The target is a leucine-rich repeat-containing N-terminal plant-type domain-containing protein from Selaginella moellendorffii.

Target sequence: MRLSSNIITGRIPPELGQLTQVTGLYLDDNAIAGEIPRSLANLTSLQRMNLAQNRLTGKIPVEFLALKRLRYLNVSHNQLTGAIPDGAPLSTMDPENFAGNPGLCGKPLSPCPTKP

Starting antibody Fv, with heavy and light chains each numbered sequentially: VH: DVQLQESGPSLVKPSQTLSLTCSVTGDSITSGSWSWIRKFPGNRLEYMGYVFDEGITGYNPSLKSRISITRDTSKNQYYLDLNSVTTEDTATYYCANRRGGYWGQGTLVTVSA VL: DIVLTQSPATLSVTPGNSVSLSCRASQSLFFELHWYQQKSHESPRLLIKAADTRLSGIPSRFSGSGSGTDFTLSINSVETEDFGMYFCQQKLEKLYTFGGGTKLEIK

Folding the sequences together gives this model.
């Protein structure tokens, strides 16, 4: 399923998590805002997710660690923040696919800063 | 404009280490990730590996432990070291940004006794 | 490993005619297939990213199509400057492997 280039207005609808048979979700290169819904972790057949080049904010949901079939995640060039959930499948993914989010840290990117 | 330029020896003897430098101008190497690619005689391209951030690398399994890609942010350069070369490593070596929009001109390295 | 098979290996065309170049993947890439041109004595040049998205400055006679395992680069009305090598590249996995190439030459 490729919805690149301007179909979804505003926010990612949490109802997309109901499409449990979807193996690929491409929403890249839009003006999508808001946070990534944790309900996308219900897409247990998902192998690829591309959310790059949007205005997404907040954290990558920790629930994405449950996506055991996920081989590709691209969230580059958004406004995401916080630690990338620590573990497979996320920690082994391409670091370039998380770049362009100044607030992101943790594998596959550089470690998050420690506080005194 | 981003520009990349390879430098290093054009001739290396078998069993030695091939060492190349890529000099980057027009952008900081900390802004992205950077690749080494080689083109064999017969027009076959091989993706050798990349470096991203401090110490984050990925290497083609066919090169096993022979390859090392490092960077020096103070010089805005990154490097290829390929150990234990054979005549099969004769190729034109390119540096490129990993997204593939900017490439160096390439440098031919011949491995010959 | 992902294997990319390009066909034909050589394609002879008279300028003004149109051609299509094939790239087939050993596993689904979805849209993570990219096309490069390399002319004699030049470095590779990225033409098409993500199966179908032409880069800025690339002439409109170049177009890409396909998804999954079967991808096509089309050149409408080939010009003399278009002769050279064409490579597909996958960016699904971190080691961005290339196809074996298609040589486009004058008939």

All structures and binding effects here are computed estimates that only experiments could confirm.

In the first step, after heavy F52W and D53Y with light F30L and F31N, predicted affinity is lower. In the baseline, heavy F52 lies against target P95 and L109, and heavy D53 hydrogen-bonds to target S110. Light F30 covers target T23, G24, Y26 and R48, beside light F31 on target R2 and Y26. The variant cannot be placed reliably, but crowding in heavy CDR-H2 and lost aromatic surface in light CDR-L1 are both plausible costs.

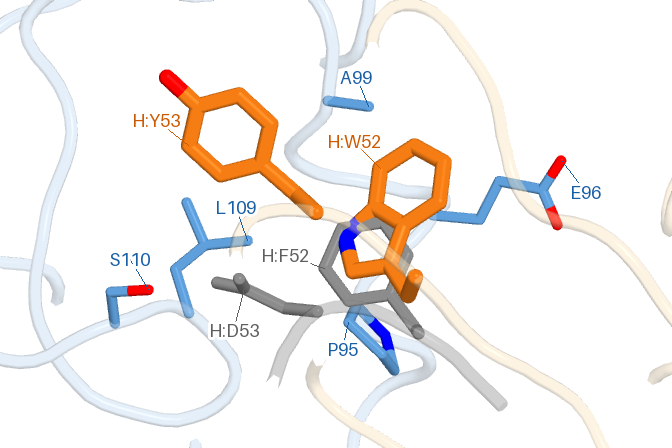
Heavy F52W and D53Y near target P95, E96, L109 and S110, with old side chains gray, new ones orange and target residues blue. Only one of the repeated predictions is pictured each time, with dashes for its possible hydrogen bonds; the text goes by what most predictions agree on, which may be fewer bonds.

The variant carrying heavy D53T and R99N with light F30Y and T53S is predicted to bind less tightly than the baseline. Heavy R99, in CDR-H3, forms a salt bridge with target E96 that a neutral asparagine cannot reproduce. That is my first suspect, though the pose is uncertain and the other mutations may contribute.

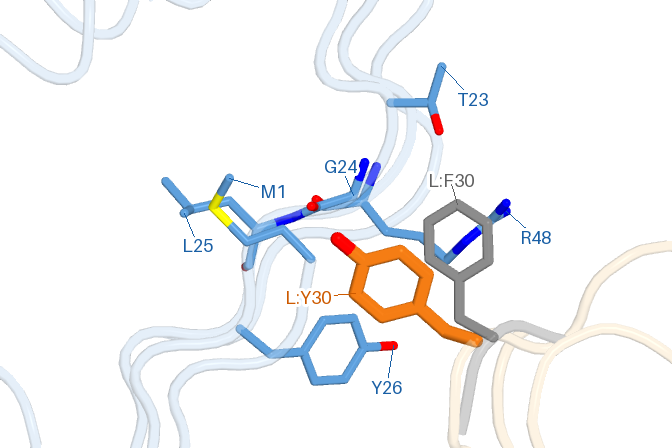
Light F30Y, overlaid on the baseline pose, near target T23, G24, Y26 and R48.

With light F31W, the binder is expected to outbind the baseline. Tryptophan keeps the phenylalanine's partners, target R2 and Y26, and its broader ring probably suits both the arginine and the aromatic side chain. Nearby, light E32 gains a hydrogen bond to target Y26 and light L92 a backbone hydrogen bond to target R48, while light Q27 loses its bond to target R71. This variant becomes the baseline.

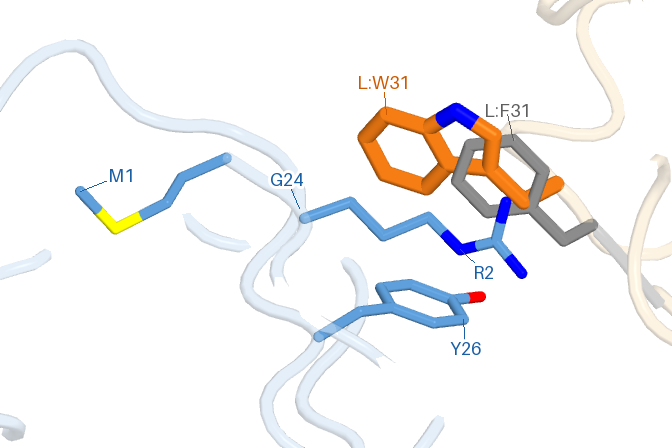
Light F31W beside target M1, R2, G24 and Y26.

Combining heavy S31G and R98E with light T53D and L92V gives what looks, in the model, like a worse binder. Heavy R98 pairs with target D94, so glutamate would replace attraction with repulsion. Valine also shortens the CDR-L3 side chain resting on target R48. Heavy S31 and light T53 had little or no contact to lose. No dependable pose emerges to test these explanations.

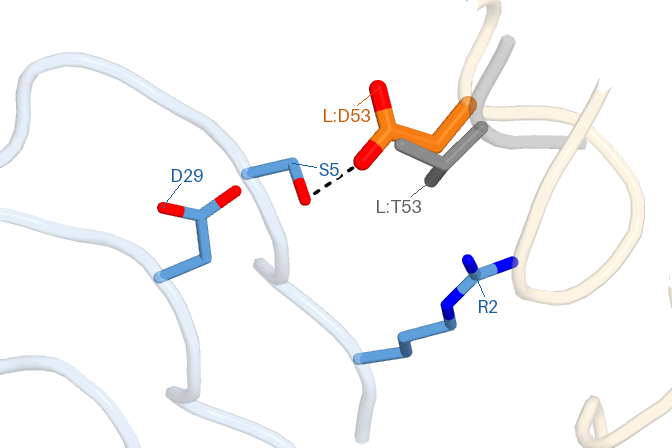
Light T53D near target R2, S5 and D29.

After light E32D alone, computed affinity falls. In the baseline this CDR-L1 glutamate lies against target Y26 and R48, hydrogen-bonding to the first and forming a salt bridge with the second. Aspartate keeps the charge but is one methylene shorter. Although the new arrangement is unresolved, this suggests that reach matters here.

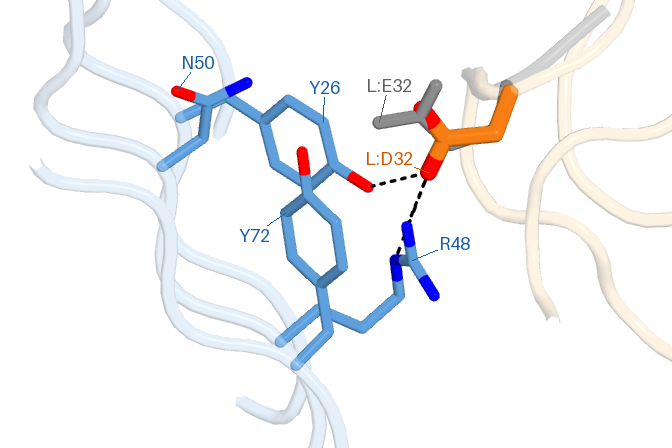
Light E32D among target Y26, R48, N50 and Y72.

With heavy S33D and R99L plus light A51T and L92I, the modelled complex is much weaker than the baseline. Heavy S33 and R99 both engage target E96, so the mutations put an acid beside that carboxylate while removing a positive partner. This seems likelier to hurt than the light-chain changes near target R2 and R48, but the binder's position is unclear.

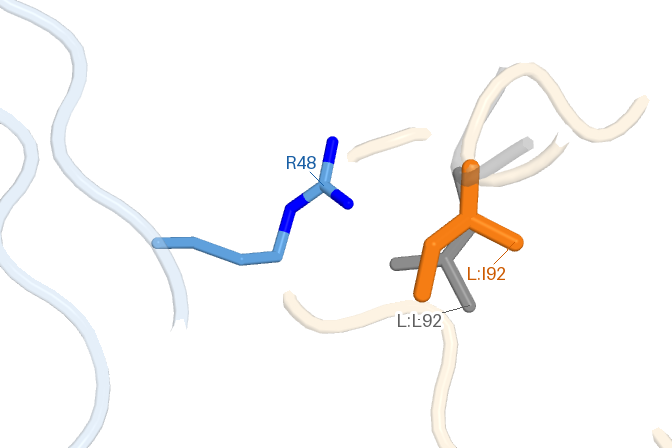
Light L92I beside target R48.

Given light F30D, the binder should track the baseline closely in predicted affinity. The ring's packing on target T23, G24 and Q47 disappears, and the aspartate instead hydrogen-bonds to target Y26 and pairs with R48. Light E32 loses those very interactions, so the acids appear to trade jobs. Other contacts shift too, including new packing of heavy F52 on target A99 and heavy I56 on target L109, without a net gain. The baseline keeps light F30.

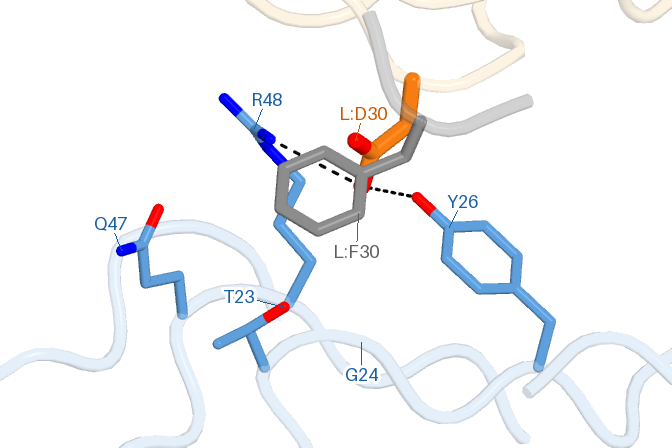
Light F30D near target T23, G24, Y26, Q47 and R48.

The variant with heavy R98G and light E32Q, T53Y and K94Y is computed to be a far worse binder. It removes the charge facing target D94 on the heavy chain and the charge facing target R48 on the light chain. The tyrosines add bulk where contact was marginal. With no trustworthy pose, the missing salt bridges are only a likely explanation.

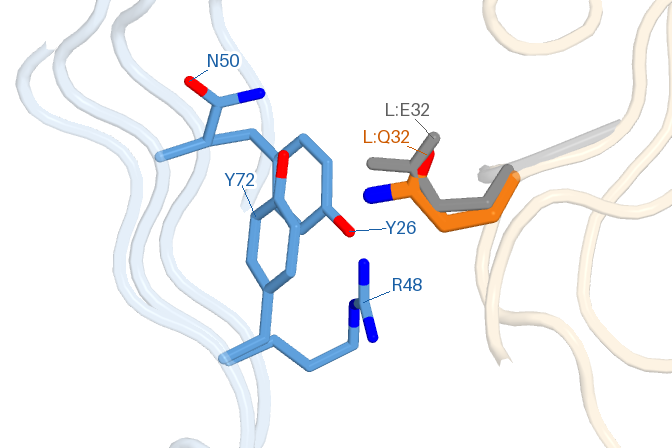
Light E32Q, superposed on the baseline pose, with target Y26, R48, N50 and Y72.

After heavy F52W, I56L and R99N with light F30D, predicted affinity drops sharply, and the model settles on no clear arrangement. Light F30D was tolerated alone, which points toward the heavy mutations or the combination. Heavy F52 and I56 both rest on target P95, so that packing may be disturbed just as heavy R99 gives up its hold on target E96.

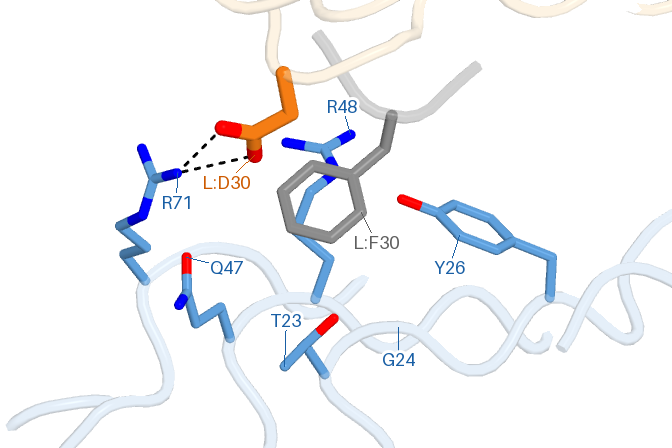
Light F30D with target T23, G24, Y26, Q47, R48 and R71.

The complex with heavy G32E and R98A plus light F30M and E32D is predicted to be far less tight. Light E32D already cost something alone, and here the neighboring ring goes too. The heavy chain loses its arginine at target D94 and gains an acid near target E96. Both patches may suffer, though the geometry is undetermined.

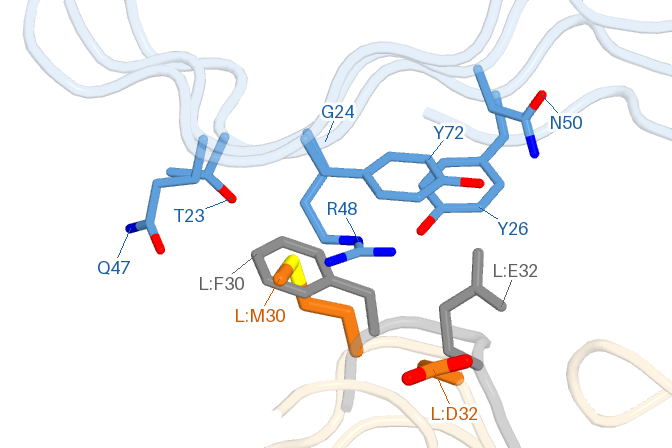
Light F30M and E32D, overlaid on the baseline pose, near target T23, G24, Y26, R48 and Y72.

With heavy S33N, R98A and R99M and light E32D, the binder is expected to underperform the baseline badly. Neither CDR-H3 arginine remains to pair with target D94 and E96, and the serine bonded to E96 is replaced as well. The pose is unreliable, but stripping these partners plausibly compounds the shortened light-chain acid.

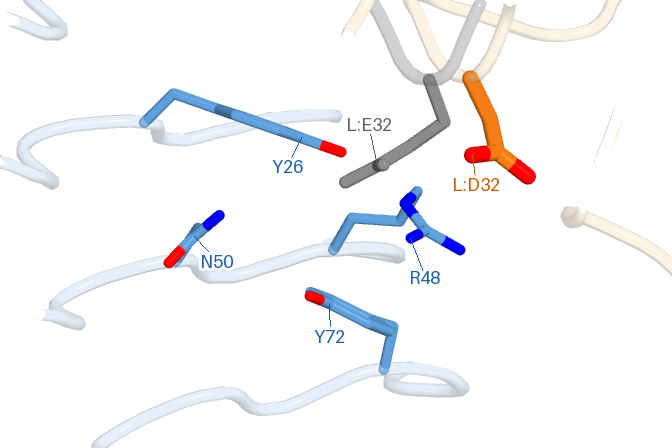
Light E32D, placed on the baseline pose, with target Y26, R48, N50 and Y72.

Heavy G32H and R98H with light F30K and K91E make a much poorer binder in the prediction. Histidine is short and mostly neutral, a weak substitute for arginine at target D94, while lysine at light 30 brings positive charge toward target R48. Heavy G32 and light K91 only grazed the target. I cannot apportion the loss, and no convincing pose helps.

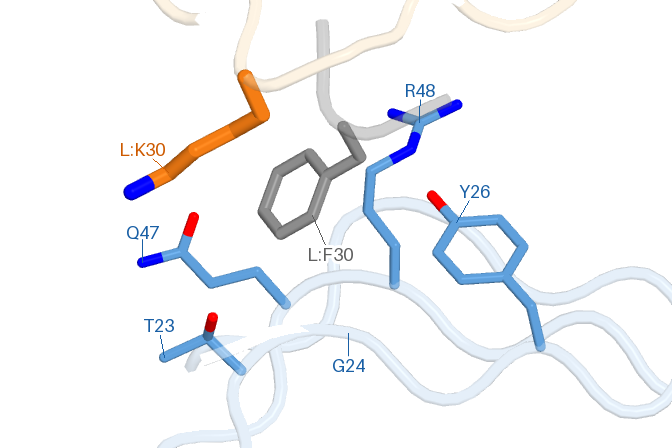
Light F30K near target T23, G24, Y26, Q47 and R48.

After heavy F52Y and G101P with light A50N and L92F, predicted affinity is much higher. Heavy Y52 keeps the packing on target P95 and extends it to E96, and heavy R99 gains a salt bridge with target D94. Light F92 retains the packing and backbone hydrogen bond at target R48, now offering the arginine an aromatic face. Light N50 preserves a backbone hydrogen bond to target R2. Heavy P101 has no steady contact, though it might stiffen CDR-H3. No mutation can be credited individually, and all four enter the baseline.

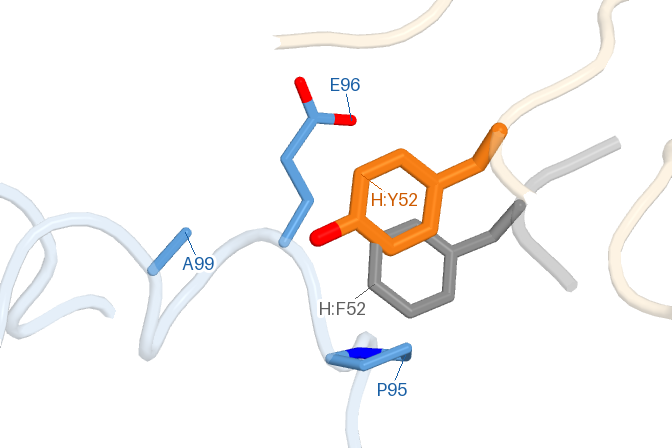
Heavy F52Y beside target P95, E96 and A99.

The heavy Y52I variant is modelled as binding far less tightly than this baseline. The tyrosine lay against target P95 and E96, whereas isoleucine makes no lasting contact, and added packing of light E32 on target R48 does not compensate. A flat ring against the proline seems to offer something a shorter, branched side chain cannot.

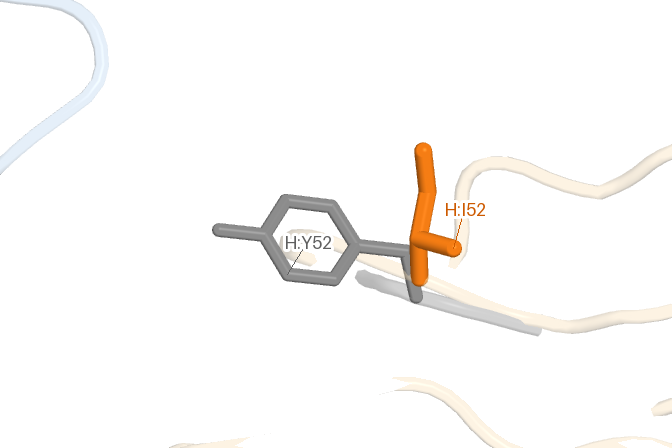
Heavy Y52I, with the previous binder laid onto the new pose and no target residue close enough to draw.

With light E32L, the binder is expected to fall far behind the baseline. Leucine can neither hydrogen-bond to target Y26 nor pair with target R48, and the complex is no longer confidently modelled. Taken with the aspartate result, this suggests the position needs both glutamate's carboxylate and its length.

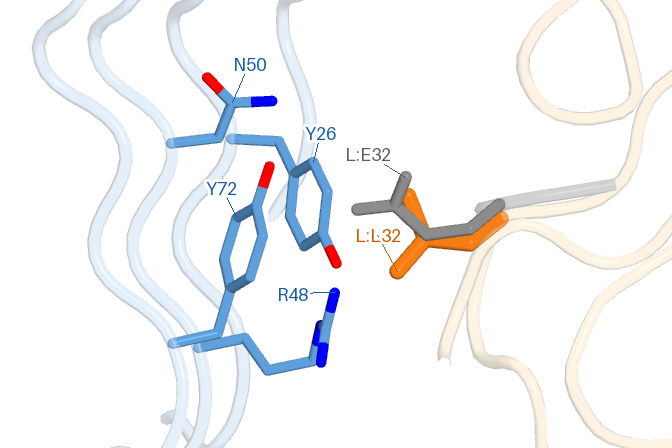
Light E32L, overlaid on the baseline pose, among target Y26, R48, N50 and Y72.

The variant with heavy G32S, S33R and R98W and light K94R looks far worse by prediction. Heavy S33 hydrogen-bonds to target E96, and heavy R98 now bridges both target D94 and E96. Tryptophan removes that charge, and the arginine at heavy 33 may be too large to fit. Light K94R is a milder change beside target D94. Without a credible pose, these remain inferences.

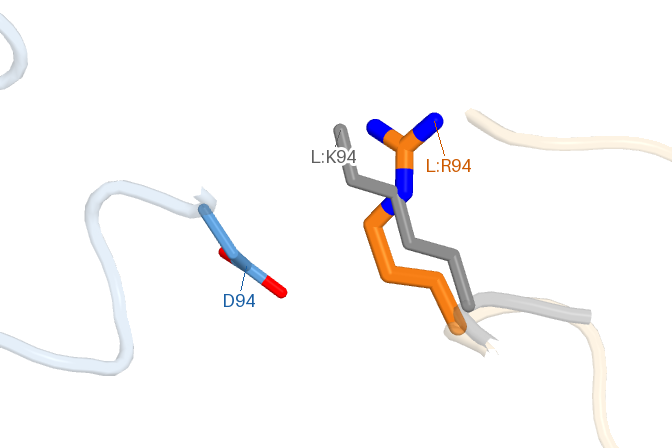
Light K94R, superposed on the baseline pose, beside target D94.

The best design overall carries light F31W, A50N and L92F with heavy F52Y and G101P. It is predicted to bind far better than the start, with moderate confidence in the modelled interface.

Final sequence: VH: DVQLQESGPSLVKPSQTLSLTCSVTGDSITSGSWSWIRKFPGNRLEYMGYVYDEGITGYNPSLKSRISITRDTSKNQYYLDLNSVTTEDTATYYCANRRGPYWGQGTLVTVSA VL: DIVLTQSPATLSVTPGNSVSLSCRASQSLFWELHWYQQKSHESPRLLIKNADTRLSGIPSRFSGSGSGTDFTLSINSVETEDFGMYFCQQKFEKLYTFGGGTKLEIK

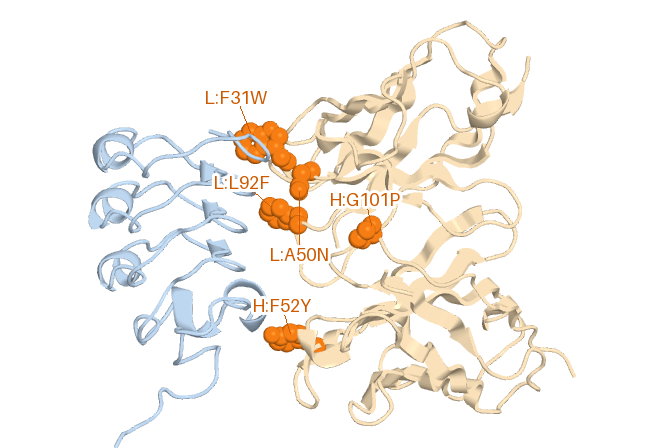
The final complex, with the target pale blue, the binder pale orange and side chains differing from the start as orange spheres.

The predictions favor a binder that serves two patches. At the target's helical turn around P95 and E96, with D94 just before it, they favor an aromatic ring at heavy 52, supported by heavy I56, a small hydrogen-bonding serine at heavy 33, and arginines at heavy 98 and 99. Every variant replacing either arginine fares worse, although always alongside other mutations.

On the target's strand face around Y26 and R48, with R2 nearby, they favor tryptophan at light 31 and glutamate at light 32, the preferences best supported here by single mutations. Light D52 pairs with target R2, light F92 rests on target R48, and light 30 accepts phenylalanine or aspartate. The changes to avoid are shortening or neutralizing light E32, exchanging the heavy 52 ring for isoleucine and, less certainly, removing positive charge or adding acids opposite target D94 and E96.